User: The target is a bacterial ROK family protein, possibly just one domain of it, and the binder is a 63-residue minibinder.

Target sequence: MVGVDIGGTKVNAGRVCGENLLDSYLSKIPPDAEHNAQSVIDVVINTIAKVFTSEVEGIGVGIPSVADREKGIVYDVQNIKSWQEIHLKEILEAEFKVPVFIDNDANCFAIGQRLYGKGKQYENFVGITIGTGIGGGIINKGSLLKDSNCGAGEFGMLPYLDGILEDYCSGQFFIKKIGVEDVEILKRARNNNKDAINIYKQFGKHLGVAIKSIMYTLDPEVIIIAGSIISAREFFEKAMWDEIKTFAFTQSAKKIKIEWSETEGDFQVFGAAAVYLDRSSNL

Starting binder: MNLLDLSPEARRELYARLRANDDLSDREAHVFRILAELAGLSAAEWEDYRQFMRRWRERRARR

Backbone model:
């Protein structure tokens, strides 16, 4: 099968066979992407074609936005402004003549962890990705939570303080609230700058609140965390756990597990392939 | 039945059962394809799978 990760700047496709990556190809999103929808579609098709063979039986696609998972229609794709409404499933099925399933990148991460990562032994967990934003995917009884409107896992949009959780629990905290990018704050914290260390303690507290919100709503066995924020883990993790310990149900706070996933670009390809397997496994 | 709810051992057992049937239905072939991806096949088992599925497709094309 083929997994496809459509990001804001790159398209990565891989031919996956069990836990093995047999072939991969990476393309850049074309420079005219904001006003040429077909140019982006052509790059996606050509990228898949580099790894596609007659033995490929299906395609899974991860993308930053999915509005109709059943029909595989994407709306208002972040960083691909020309993609206001794209019938991507239909386009790719017509081209490659195999079943195509599409989901958002956070769901790809969660089901990828379930099949190929640190979530293999868990049936009920949440995967979160923390980068420029925060994304969530929910695994319930071993598969992606079946939602009604493709909206499950949007924890970053929860009201929090003067805004939303994403404003405090992602790269947005450093840009919007601190006014200095996280890369620079991390550099200062590694040089024992007291203000930078305190900034990470504040971040850890906010992340602990986000984790408690997930625990109150879903009661997962584990929360699996990935993203660039892991580089700063040593500076915020204690404050995060101190906040988690304030969870109203002491036994749940003692039992909750946090797993840190240091995944690379190829994992998103496996996550997209896992979406295909998740959707195809329901008999 | 959701194949993701099966234990690793149950997936391997079901894979072996389907592999032993030389005349899979379209539905059985679908289940077998998904199980091949989930069952943790060795390189030799993947080659056996490919040969089996090639022969299965050929037999169906003759009908």
């Amino acid at each position: 099968m083929v997994g496809v990760d459509i990001g804001g700047t790159k398209v990565n496709a891989g031919r996956v066979c069990g836990e093995n990556l047999l072939d991969s190809y990476l393309s850049k999103i074309p420079p005219d992407a904001e006003h040429n929808a077909q140019s982006v579609i052509d790059v996606v098709i050509n990228t898949i074609a580099k790894v596609f063979t007659s033995e490929v039986e299906g395609i899974g696609v991860g993308i930053p936005s999915v509005a109709d998972r059943e029909k595989g229609i994407v709306y208002d794709v972040q960083n691909i402004k020309s993609w206001q409404e794209i019938h991507l499933k239909e386009i790719l099925e017509a081209e490659f003549k195999v079943p195509v399933f599409i989901d958002n990148d956070a769901n790809c991460f969660a089901i990828g962890q379930r099949l190929y990562g640190k979530g293999k032994q868990y049936e009920n967990f949440v995967g979160i990705t923390i980068g420029t934003g925060i994304g969530g995917g929910i695994i319930n009884k071993g598969s992606l939570l079946k939602d009604s409107n493709c909206g499950a896992g949007e924890f970053g949009m929860l009201p929090y303080l003067d805004g939303i959780l994403e404003d405090y629990c992602s790269g947005q905290f450093f840009i919007k609230k601190i006014g200095v990018e996280d890369v620079e704050i991390l550099k200062r914290a590694r040089n024992n700058n007291k203000d930078a260390i305190n900034i990470y303690k504040q971040f850890g507290k906010h992340l602990g609140v986000a984790i408690k919100s997930i625990m109150y709503t879903l009661d997962p066995e584990v929360i699996i965390i990935a993203g660039s924020i892991i580089s700063a883990r040593e500076f915020f993790e204690k404050a995060m756990w101190d906040e988690i310990k304030t969870f109203a149900f002491t036994q749940s706070a003692k039992k909750i597990k946090i797993e840190w996933s240091e995944t690379e670009g190829d994992f998103q390809v496996f996550g997209a392939a896992a979406v295909y397997l998740d959707r195809s496994s329901n008999l | 039945m959701n194949l993701l709810d099966l234990s690793p051992e149950a997936r391997r057992e079901l894979y072996a059962r389907l592999r032993a049937n030389d005349d899979l239905s379209d539905r059985e072939a679908h289940v077998f394809r998904i199980l091949a991806e989930l069952a943790g096949l060795s390189a030799a088992e993947w080659e056996d799978y490919r040969q089996f599925m090639r022969r299965w497709r050929e037999r169906r094309a003759r009908r």

Where is the site?

Reply: It includes the target's last helix and tail, from Tyr276 to Leu283, a helix bearing Arg114 and Leu115, and a loop around Ser143. It continues across Met1, Cys17 and Gly18 to the acidic Glu55 and Glu57. The binder meets it mainly with its N-terminal loop and its second and third helices. All structures and outcomes here are computed, and none is measured in a lab.

User: Each design is compared with its parent, the best one so far. In the binder's third helix, Arg50 forms a salt bridge with target Glu55. Does p.Arg50His increase predicted binding, decrease it or leave it unchanged?

Reply: It increases predicted binding, so this design becomes the parent. His50 rests against Glu55 without the salt bridge. Elsewhere, binder Arg57 pairs with target Glu57, and binder Leu4 loses touch with target Ser143. The compact ring may fit beside Glu55 more easily than a long, flexible arginine.

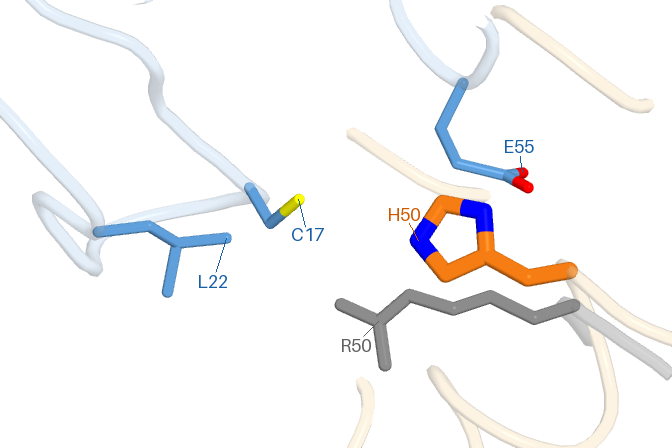
The mutation p.Arg50His is shown near target Cys17, Leu22 and Glu55, with the old side chain gray, the new one orange and target residues blue. Here and below, any dashes link polar atoms that lie close in one sampled model; only those that persist from model to model count as bonds in the text.

User: Binder Val31, in the second helix, touches target Leu283, and binder Tyr49, in the third, hydrogen-bonds to target Glu57. What happens with p.Val31Ala and p.Tyr49Arg together?

Reply: Predicted binding improves, and both mutations are carried forward. Ala31 still touches Leu283, Arg49 forms a salt bridge with Glu57, and binder Ile34 gains contact with target Ser281. A positive charge plausibly suits this acidic spot, but neither mutation can be credited separately.

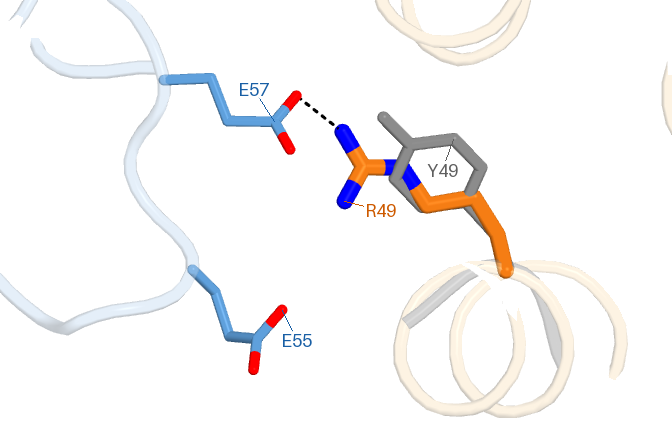
The mutation p.Tyr49Arg is shown with target Glu55 and Glu57.

User: Binder Ala31 now lies against target Leu283. Does p.Ala31Arg gain or lose affinity?

Reply: It loses predicted affinity, so Ala31 stays. Arg31 finds no lasting partner. Binder Met1 and Leu3 lose their contacts with Leu283, although binder Asn2 reaches target Asn282 and binder His30 shifts from target Ser280 to Leu283. A long, charged side chain probably unsettles the target's tail where a small nonpolar one fits.

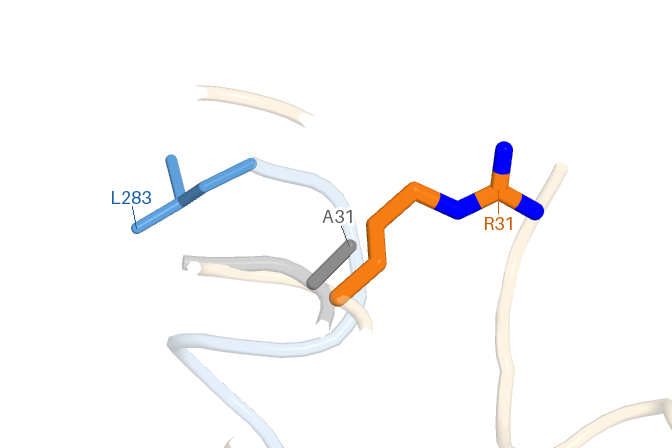
The mutation p.Ala31Arg is shown with target Leu283.

User: The binder's own Met1 makes a backbone-to-backbone hydrogen bond with target Leu283. Does p.Met1Phe make the association less stable?

Reply: No, predicted stability is about the same, and the parent is kept. Phe1 makes the same bond. Because that bond uses only the main chain, the side chain probably matters little.

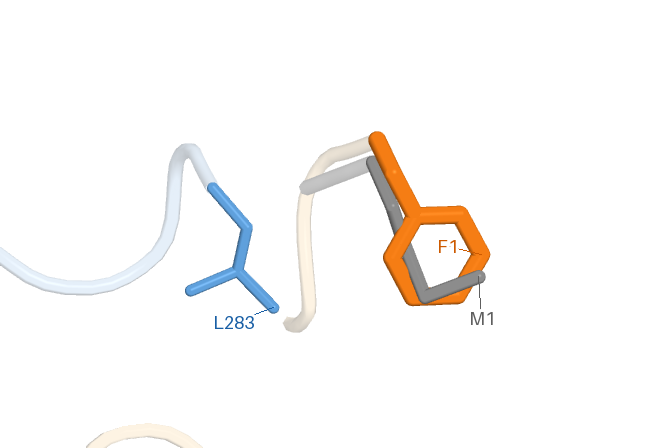
The mutation p.Met1Phe is shown with target Leu283.

User: Leu3, in the binder's N-terminal loop, touches target Ser281 and Leu283 and shares a backbone hydrogen bond with Ser281. Binder His50 now both touches and hydrogen-bonds to target Glu55. Do p.Leu3Val and p.His50Phe together tend to improve or spoil binding?

Reply: They are predicted to spoil it badly, and neither is kept. The binder has no reliable placement, so there are no new contacts to read. Valine has less reach than leucine, and phenylalanine cannot donate histidine's hydrogen bond, but this design cannot separate the two effects.

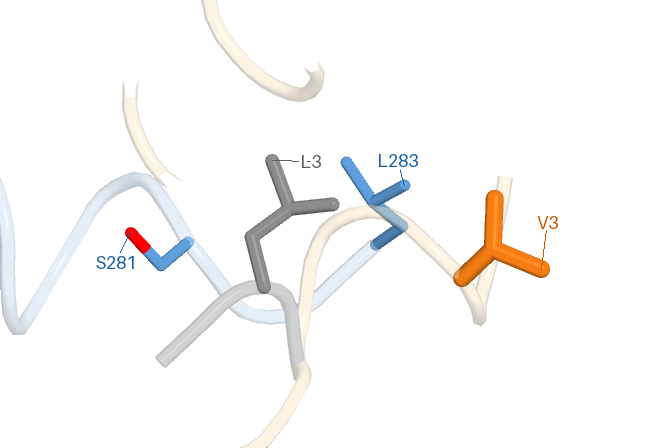
The mutation p.Leu3Val is shown with target Ser281 and Leu283, the variant overlaid on the parent's pose.

User: Glu37, in the binder's second helix, lies against target Met1 and Leu277 and hydrogen-bonds to the backbone of target Gly18. Would the binder bind better or worse after p.Glu37His?

Reply: Better, by prediction, making this the new parent. His37 keeps those contacts and also touches and hydrogen-bonds to target Glu57. Binder Arg33 and Arg57 lose their salt bridges to that glutamate, and binder Ile34 leaves target Ser281. Removing a negative charge near Glu57 probably helps, and the ring may suit the nonpolar neighbors.

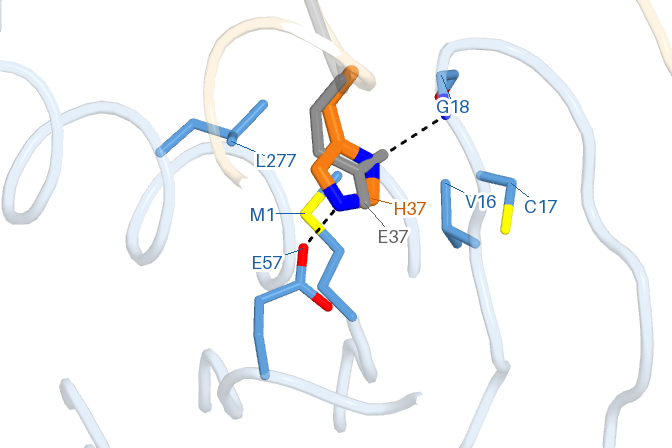
The mutation p.Glu37His is shown with target Met1, Val16, Cys17, Gly18, Glu57 and Leu277.

User: Leu4, in the binder's loop, rests against target Asp278 and Ser281. How would you classify the effect of p.Leu4Lys on binding?

Reply: Predicted binding decreases, so Leu4 stays. Yet Lys4 keeps both contacts, reaches target Leu115, hydrogen-bonds to target Ser143 and forms a salt bridge with Asp278. Binder Asn2 and Ile34 also gain contacts. These additions do not explain the loss. Perhaps the spot prefers leucine's nonpolar bulk, and the new bonds do not repay the cost of taking a charge out of water.

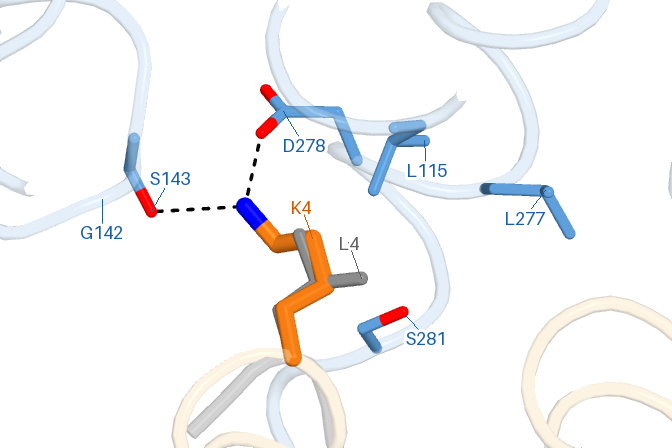
The mutation p.Leu4Lys is shown with target Leu115, Gly142, Ser143, Leu277, Asp278 and Ser281.

User: Trp46, in the binder's third helix, covers target Cys17. What happens if we go with p.Trp46Asp?

Reply: Predicted binding gets much weaker, and the mutation is dropped. Asp46 only grazes Cys17. Binder His37 picks up contact with that cysteine, but binder Arg49 loses its salt bridge to target Glu57. A small acid probably cannot replace the broad ring, and its charge may be unwelcome near the target's glutamates.

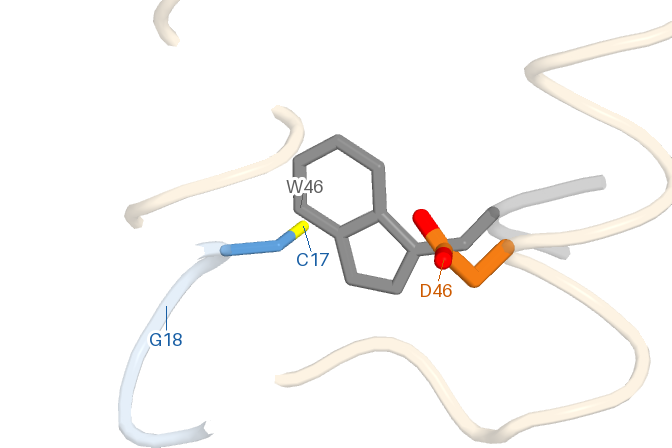
The mutation p.Trp46Asp is shown with target Cys17 and Gly18.

User: Back to binder Leu4, against target Asp278 and Ser281. Does p.Leu4Thr lose or gain affinity relative to the parent?

Reply: It loses a great deal of predicted affinity, so the parent stands. Thr4 touches target Leu115 in place of Asp278 and Ser281. Binder Asn2 and Ile34 gain contact with Ser281, while binder His37 no longer leans on target Glu57. Together with the lysine result, this suggests that the position needs both size and nonpolar character.

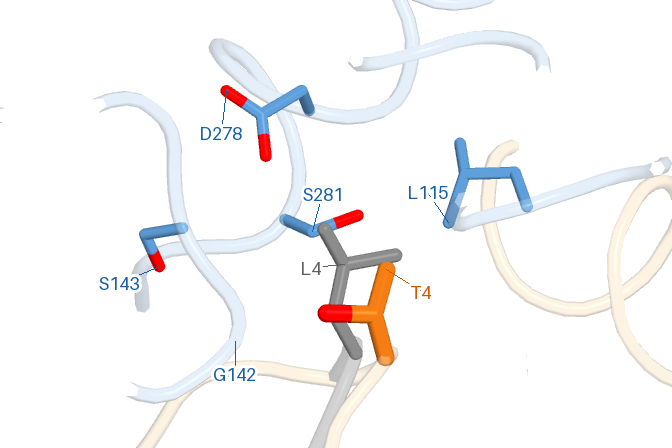
The mutation p.Leu4Thr is shown with target Leu115, Gly142, Ser143, Asp278 and Ser281.

User: Ile34, in the binder's second helix, nestles against target Tyr276, Leu277 and Ser280. Does p.Ile34Ala destabilize the association?

Reply: Yes, the predicted association is far less stable, and Ile34 is kept. The variant has no dependable bound pose. Isoleucine probably anchors the binder on the target's last helix, and alanine's methyl group cannot fill the same hydrophobic space.

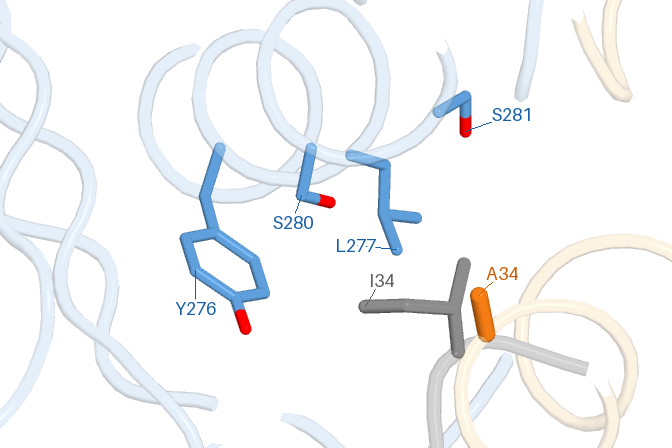
The mutation p.Ile34Ala is shown with target Tyr276, Leu277, Ser280 and Ser281.

User: In the parent, binder Leu4 touches target Asp278 and Ser281, and Arg57, in the binder's third helix, forms a salt bridge with target Glu55. Does combining p.Leu4Thr with p.Arg57Gly improve or spoil binding?

Reply: It spoils predicted binding severely, and both mutations are discarded. Thr4 touches target Leu115 and hydrogen-bonds to target Arg114, while Gly57 makes no persistent contact. Binder Asn2 gains contacts with target Ser281 and Asn282. The threonine already causes a large loss alone, so the cost of removing the arginine is unclear.

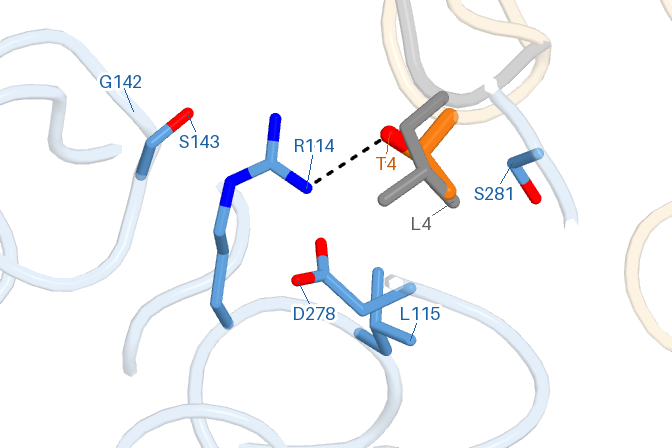
The mutation p.Leu4Thr is shown with target Arg114, Leu115, Gly142, Ser143, Asp278 and Ser281.

User: Asn2, in the binder's loop, only brushes target Ser143, Ser281 and Asn282, while binder Ile34 sits against target Tyr276, Leu277 and Ser280. Is binding better or worse after p.Asn2Gln and p.Ile34Gln?

Reply: Far worse, according to the prediction, so the parent is unchanged. No trustworthy pose emerges. A polar amide in place of Ile34 is the likelier cause, given the alanine result, but a contribution from Gln2 cannot be excluded.

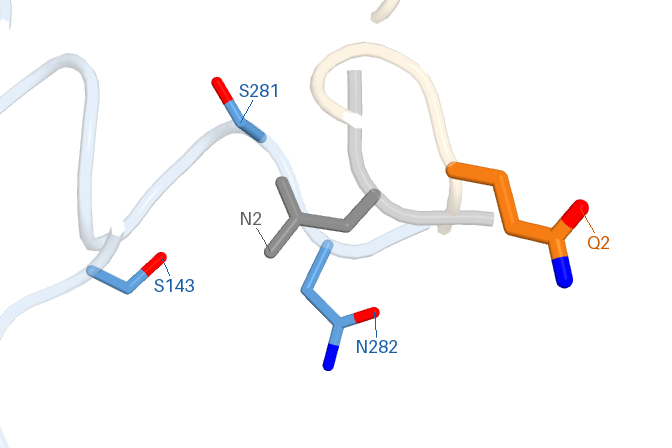
The mutation p.Asn2Gln is shown with target Ser143, Ser281 and Asn282, the variant overlaid on the parent's pose.

User: Binder Leu3 touches target Ser281 and Leu283, with a backbone hydrogen bond to Ser281. Does p.Leu3Val alone increase binding, decrease it or leave it unchanged?

Reply: It decreases predicted binding, so Leu3 stays. Val3 keeps the same contacts, which therefore do not explain the result. Binder Asn2 meets Ser281 and the backbone of binder Leu4 hydrogen-bonds to target Arg114, but binder Arg11 also comes close to that like charge. The shorter valine may fit the tail less snugly. The larger loss in the earlier pairing hints that p.His50Phe also hurts, although the parents differ.

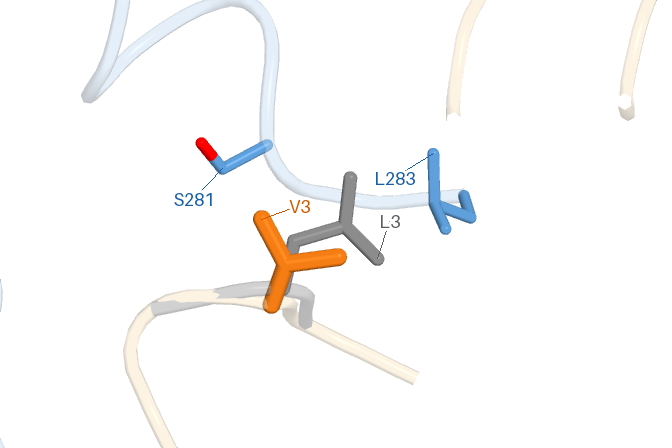
The mutation p.Leu3Val is shown with target Ser281 and Leu283.

User: Ala36, in the binder's second helix, has no lasting contact with the target. What happens to binding with p.Ala36Ser?

Reply: It is predicted to improve, and the mutation is kept. Ser36 makes no lasting contact either. Binder Arg33 regains its salt bridge with target Glu57 and binder Ile34 touches target Ser281 again, while binder His37 loses its contacts with Glu57. Any effect seems indirect, and the contacts give no clear reason for it.

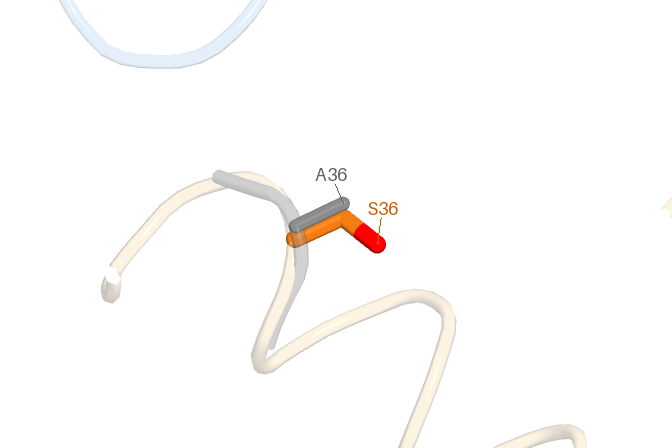
The mutation p.Ala36Ser is shown, with no target residue near enough to be drawn.

User: Which design is best overall?

Reply: The last one, carrying p.Val31Ala, p.Ala36Ser, p.Glu37His, p.Tyr49Arg and p.Arg50His. It is predicted to bind far better than the starting design, and its interface is modelled with confidence.

Final binder: MNLLDLSPEARRELYARLRANDDLSDREAHAFRILSHLAGLSAAEWEDRHQFMRRWRERRARR

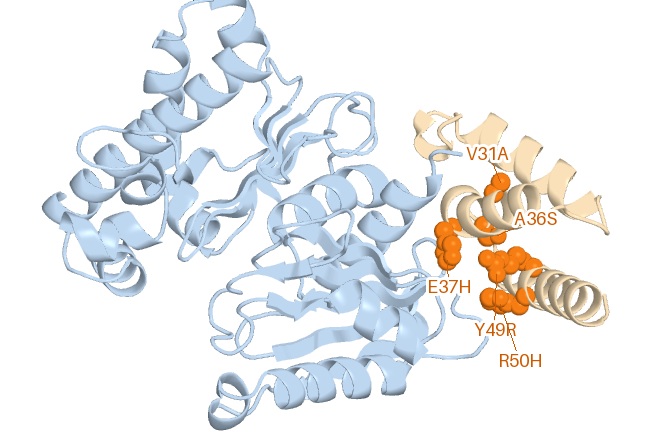
The whole final complex is shown with the target pale blue, the binder pale orange and side chains that differ from the start as orange spheres.

User: What does this target want from a binder?

Reply: The predictions favor sizeable hydrophobic side chains at the main anchors: binder Ile34 against the target's last helix, Trp46 over target Cys17, and Leu3 and Leu4 along the target's C-terminal end, where backbone hydrogen bonds also hold the binder's loop. Binder position 31 suits a small nonpolar residue beside target Leu283, while position 1 tolerates either methionine or phenylalanine.

Around target Glu55 and Glu57, they favor histidines at binder positions 37 and 50. The best design also pairs binder Arg33, Arg49, Arg54 and Arg57 with those glutamates, though their individual worth is untested. Serine is favored at binder position 36 for unclear reasons.

They disfavor shrinking the anchors or making them polar, and placing a long, charged side chain at position 31. As binder Lys4 shows, extra hydrogen bonds and salt bridges do not guarantee better predicted binding.